Side-chain replacements in an antibody against organic hydroperoxide resistance protein

The target is a bacterial organic hydroperoxide resistance protein, and the binder is an antibody Fv with a heavy chain (HC) and a light chain (LC). Every structure and outcome here is a computer prediction, with no binding measurements behind it.

Target: MKTVYTAVVLARGGREGSVSSDDGLLSSELRSPEAAGGTGGATNPEQLFAAAYAASFEATMRSIARLWSKPFEDLEVRALVSLNLTDDEKYVLSIELRGRVAGLPTAECYALMHAAHAVCPYSNATRENIDVKLVAESAAARDSA

Starting design: VH: QVQLQESGAEVMKPGASVKISCKATGYKVKYAVMEWVKQRPGHGLEWIGEIIVEQDATYYNEKFKGKATFTADTSSNTAYMQLSSLTSEDSAVYYCARFTILDTYWGQGTTLTVSS VL: DIELTQSPATLSVTPGDSVSLSCRASQSVKNFLHWYQQKSHESPRLLIKYASDRASGIPSRFSGSGSGTDFTLSINSVETEDFGMYFCQQTFTDEKTFGGGTKLEIK

Numbering runs sequentially along each chain, and residues without an HC or LC label are the target's.

The antibody starts out astride the helix running from T106 through A115. HC I52 rests against T106, A107 and Y110, HC F99 against E108 and A111, and HC Y31 against H114. HC E54 and HC Q55 reach the neighboring strand at K133 to A136, while HC I101 and HC L102 meet W68. LC Y50 and LC T91 hydrogen bond to E108. Each mutant is compared with the template, the best design up to that point.

What happens with HC I52L and LC D94T?

Result: The mutant is predicted to bind much worse, and no reliable pose emerges. HC I52, in CDR-H2, fits against T106, A107 and Y110, whereas LC D94 only grazes P105 and T106. Moving the branch point from isoleucine's position to leucine's may spoil that fit, though the pair cannot be separated.

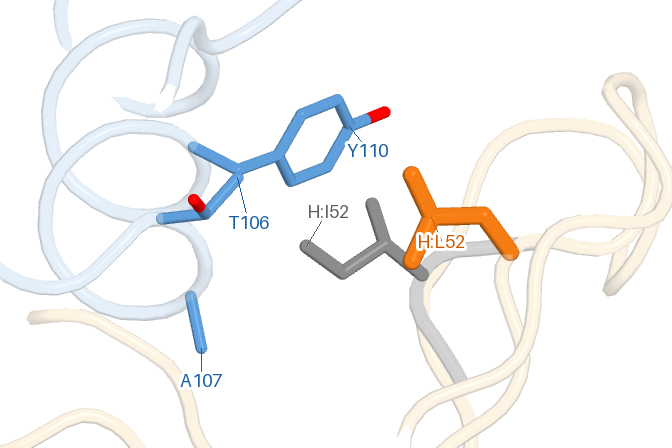
HC I52L, laid onto the template's pose near T106, A107 and Y110, with the old side chain gray, the new one orange and target residues blue. Dashes in these pictures mark polar contacts in a single prediction; the text goes by what most predictions agree on, which may be fewer bonds.

How do HC Y31V and HC F99Y fare?

Result: Predicted binding is about the same, so the template stays. HC V31 still touches H114, and its backbone hydrogen bonds to Y110. HC Y99 keeps the packing on E108 and A111 and adds a hydrogen bond to E108. These extra bonds bring no net gain.

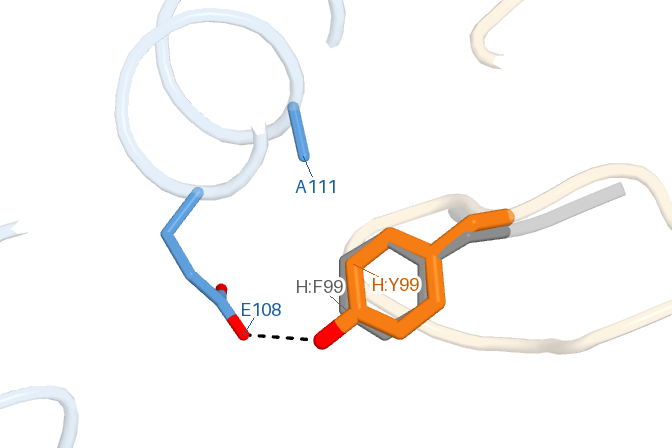
HC F99Y beside E108 and A111.

What about HC Y31R, HC E54I and LC D53E?

Result: They are predicted to impair binding severely, leaving no dependable pose. HC E54 hydrogen bonds to Y110 and the L134 backbone, which an isoleucine side chain cannot do. That is a plausible cause, but arginine beside H114 or the longer LC acid near W68 could contribute.

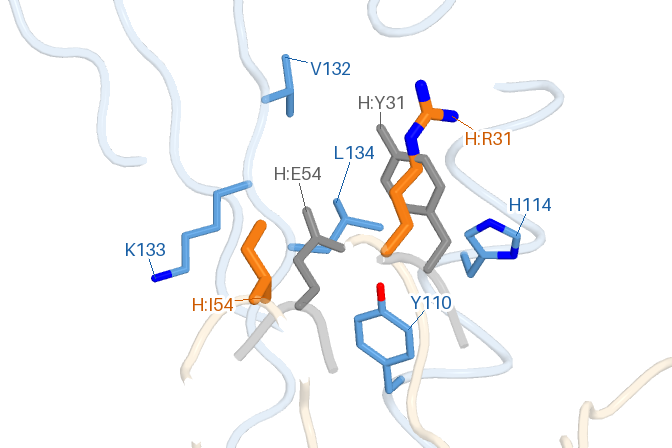
HC E54I and HC Y31R, laid onto the template's pose near Y110, H114 and L134.

What follows from HC Y31M, HC E54F and HC I101P?

Result: The trio is predicted to destabilize the complex greatly, and its placement is uncertain. Phenylalanine cannot supply the polar bonds of HC E54, and methionine replaces the ring against H114. Proline may also bend CDR-H3 where HC I101 meets W68 and L112.

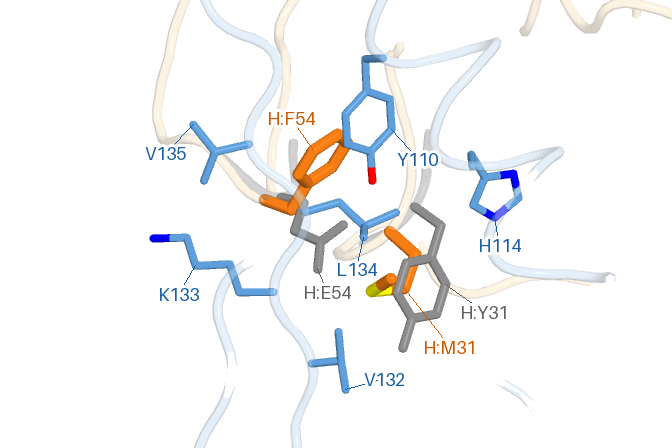
HC E54F and HC Y31M, laid onto the template's pose near Y110, H114 and L134.

What do HC F99W and HC I101A do?

Result: They leave predicted binding essentially unchanged and are not kept. The larger HC W99 reaches A107 as well as E108 and A111, while the smaller HC A101 keeps W68 but loses L112. The effects may cancel, or both may be small.

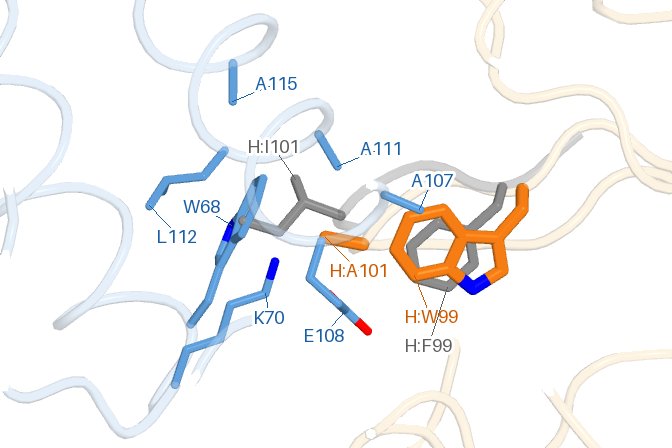
HC I101A and HC F99W near W68, A107, E108, A111 and L112.

How does the complex respond to HC Q55R and HC I101V?

Result: This mutant is predicted to bind far worse, with no trustworthy pose. HC Q55 lies against V135 and hydrogen bonds to the A136 backbone, a spot that a long, charged arginine may not suit. Since alanine was tolerated at HC 101, the modest trim to valine seems the less likely cause.

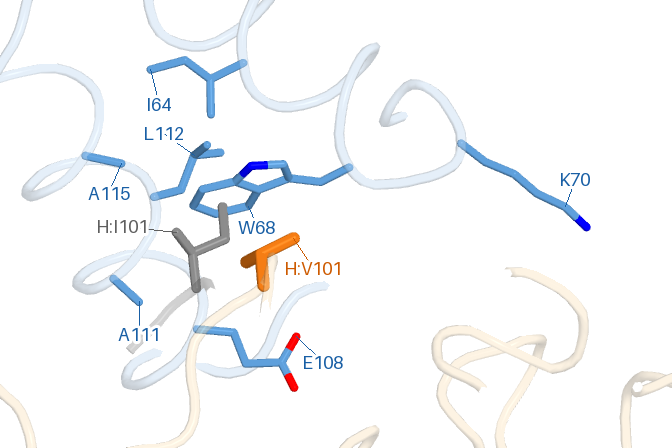
HC I101V near W68, A111 and L112.

What if HC I52L is paired with LC T91Q?

Result: The pair is predicted to impair binding heavily, and the pose is unresolved. LC T91, in CDR-L3, hydrogen bonds to E108, and glutamine may be too long to do so. HC I52L has now accompanied a large loss with different partners, which casts suspicion on it without isolating it.

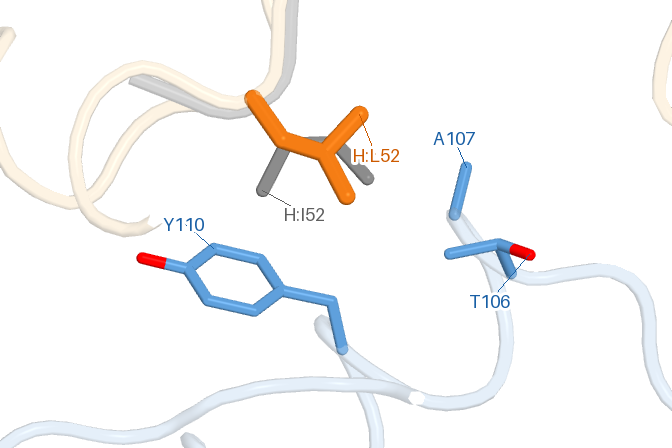
HC I52L beside T106, A107 and Y110.

What comes of HC E50V with LC T91W?

Result: They are predicted to destabilize the complex sharply, giving no credible pose. HC E50 only brushes A107, but tryptophan at LC 91 puts a bulky ring where a small hydroxyl bonded to E108. Crowding is a reasonable guess, although removing the HC charge may also matter.

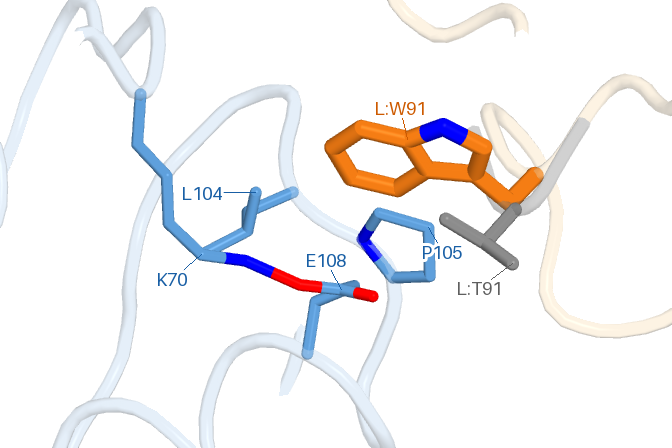
LC T91W near K70, L104, P105 and E108.

How do HC Y31T and HC F99L compare with the template?

Result: The mutant is predicted to bind worse. HC T31 keeps H114, but HC L99 touches A107 in place of E108 and A111. HC I52 loses A107 and LC F32 loses E108, while HC E54 gains a hydrogen bond to H114 and LC F32 reaches P105. The shifts suggest that a ring at HC 99 helps seat the helix.

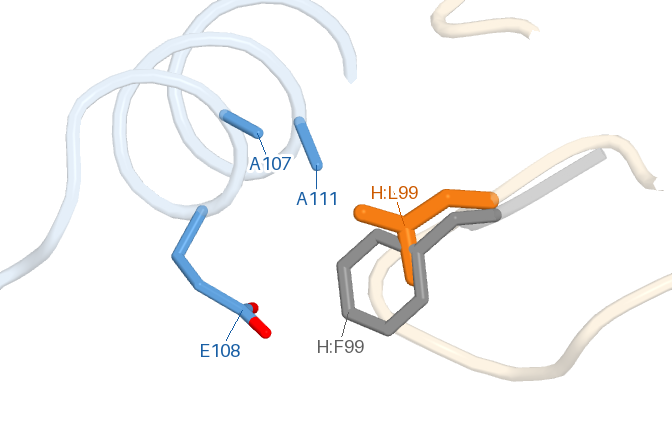
HC F99L beside A107, E108 and A111.

What is the effect of HC Y31R, HC V33L and LC Y50L?

Result: The set is predicted to impair binding greatly, and no convincing pose remains. LC Y50, in CDR-L2, packs against and hydrogen bonds to K70 and E108, and leucine has neither its ring nor its hydroxyl. The CDR-H1 replacements, facing H114 and Y110, may share the blame.

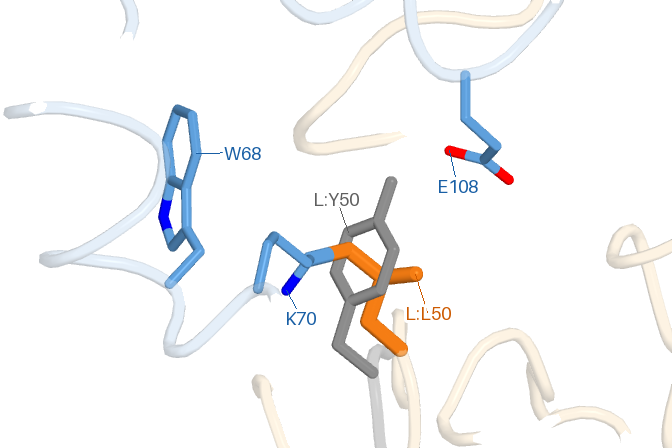
LC Y50L near W68, K70 and E108.

What about HC E54D, HC F99I and LC K96T?

Result: This mutant is predicted to bind much worse and has no well-defined pose. Aspartate keeps the charge of HC E54 but may fall short of Y110 and L134. The ring at HC 99 also goes, as does a lysine that skims A107, so the cause stays open.

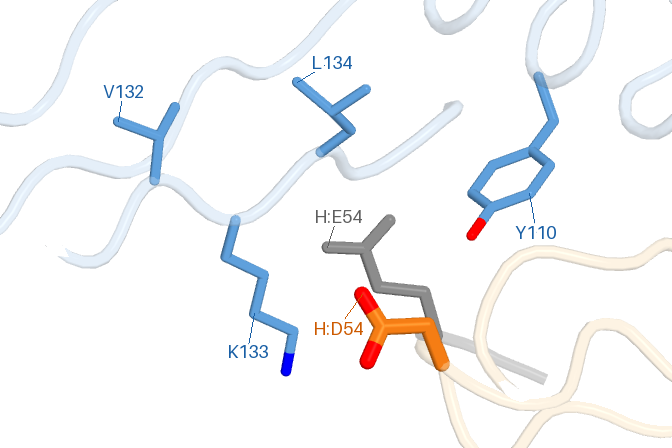
HC E54D near Y110, K133 and L134.

What happens with HC A57E and LC D53T?

Result: The pair is predicted to improve binding and gives the new template. HC E57 lightly touches T106 and A136, where alanine had no steady contact, and the faint contact of LC 53 moves from W68 to L67. HC I101 gains A111 and A115, and LC N31 hydrogen bonds to the L67 backbone. Meanwhile HC L102 loses W68, LC F32 loses P71, and LC Y50 stops packing against K70. The benefit may come from this resettling, since the new side chains' own contacts explain little.

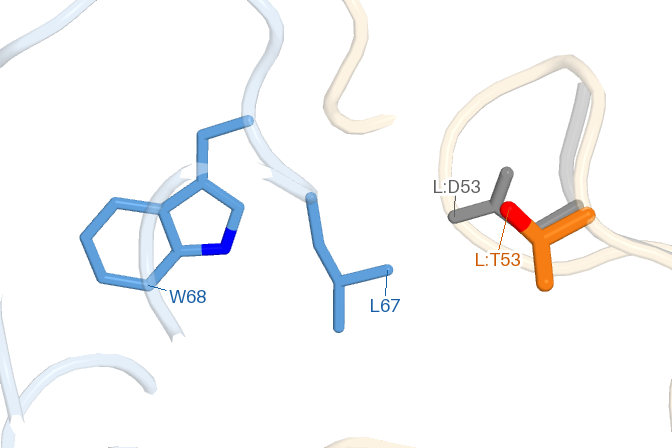
LC D53T beside L67 and W68.

How does the template take HC Y31D, HC I101L and HC L102E?

Result: They are predicted to stabilize the complex, and all are carried forward. HC D31 keeps H114. HC L101 retains A115 and trades A111 and L112 for W68 and K70, while HC E102 lies against W68, where leucine only grazed L67. LC N31 returns its hydrogen bond to the S69 backbone, LC F32 gains K70 and P71, and both leave W68. A better CDR-H3 fit around W68 may be responsible, but no single replacement can be credited.

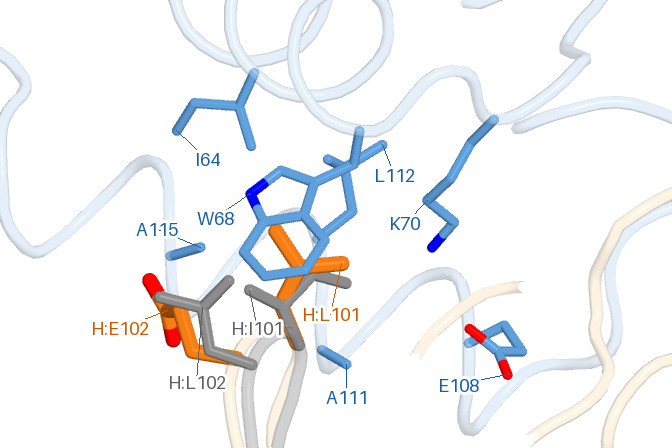
HC I101L and HC L102E near W68, K70, A111 and A115.

What do HC V33I, LC S52T and LC F92G change?

Result: Predicted binding stays about level, and the template stands. HC I33 adds A107 and A111 to its Y110 contact, but HC F99 loses A111, so the packing may simply be redistributed. LC 52 has no steady contact either way, and glycine at LC 92 still grazes P105 but no longer G103.

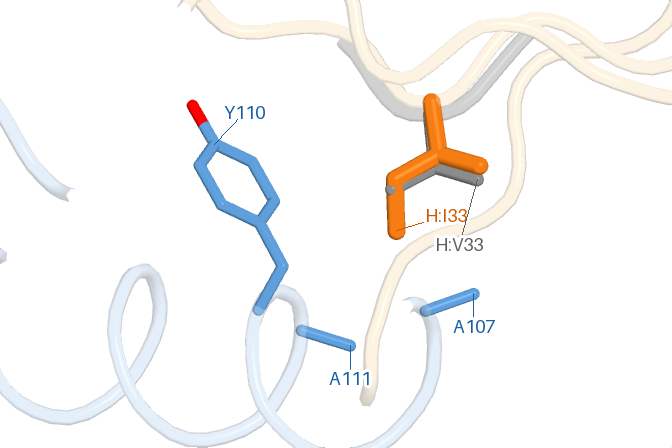
HC V33I beside A107, Y110 and A111.

What about LC S52T and LC F92G on their own?

Result: They make no real difference to predicted binding and are not adopted. LC T52 stays clear of the target, and the lost ring at LC 92 only brushed G103 and P105. The comparison suggests that HC V33I was itself roughly neutral.

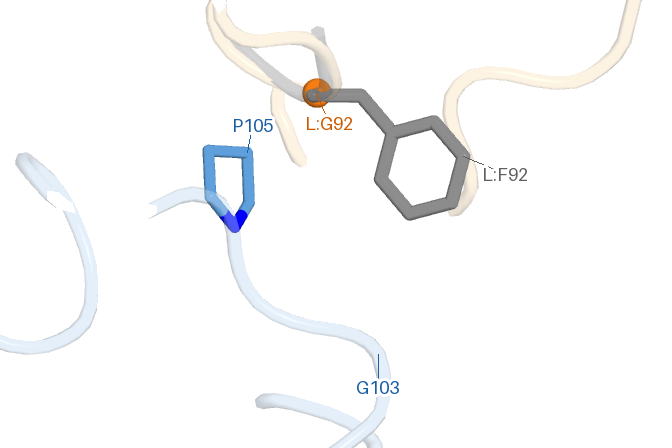
LC F92G near G103 and P105.

How do HC V33I, LC A55L and LC F92G fare together?

Result: The mutant is predicted to bind about as well as the template, which stays. HC I33 again spans A107, Y110 and A111, LC 55 remains off the target, and LC G92 skims P105. HC L101 gains A111, and LC K30 and LC D94 hydrogen bond to the backbones of G103 and T106 respectively, all without a clear benefit.

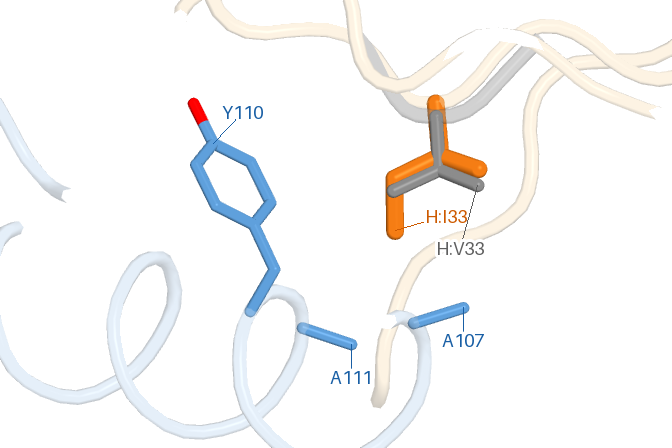
HC V33I against A107, Y110 and A111.

The best design overall carries HC Y31D, HC A57E, HC I101L, HC L102E and LC D53T. It is predicted to bind far better than the starting design, with moderate confidence in the modelled interface.

Final design: VH: QVQLQESGAEVMKPGASVKISCKATGYKVKDAVMEWVKQRPGHGLEWIGEIIVEQDETYYNEKFKGKATFTADTSSNTAYMQLSSLTSEDSAVYYCARFTLEDTYWGQGTTLTVSS VL: DIELTQSPATLSVTPGDSVSLSCRASQSVKNFLHWYQQKSHESPRLLIKYASTRASGIPSRFSGSGSGTDFTLSINSVETEDFGMYFCQQTFTDEKTFGGGTKLEIK

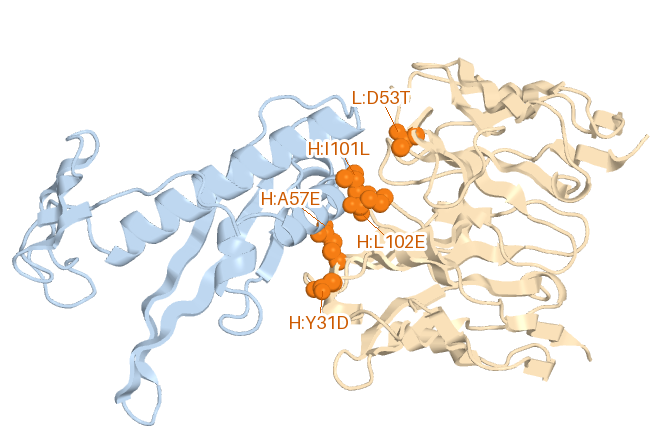
The whole final complex, with the target pale blue, the binder pale orange and side chains that differ from the start as orange spheres.

What does this target want from a binder?

The predictions favor snug packing along the central helix, with isoleucine at HC 52, valine or isoleucine at HC 33, and an aromatic ring at HC 99. They favor polar partners around it: HC E54 for Y110 and the L134 backbone, HC Q55 for the A136 backbone, HC Y59 for T106, and LC Y50 and LC T91 for E108. Around W68 and K70, the favored design has leucine at HC 101, glutamate at HC 102 and threonine at LC 53, with LC F32 against the adjoining loop. HC 31 can reach H114 without a ring, and LC 52, LC 55 and LC 92 appear tolerant.

The predictions argue against leucine at HC 52 or LC 50, a greasy or shortened HC 54, arginine at HC 31 or HC 55, an aliphatic HC 99, and a larger LC 91. Each was tried only alongside other replacements, so these warnings are inferences. Extra contacts alone do not reliably improve predicted binding.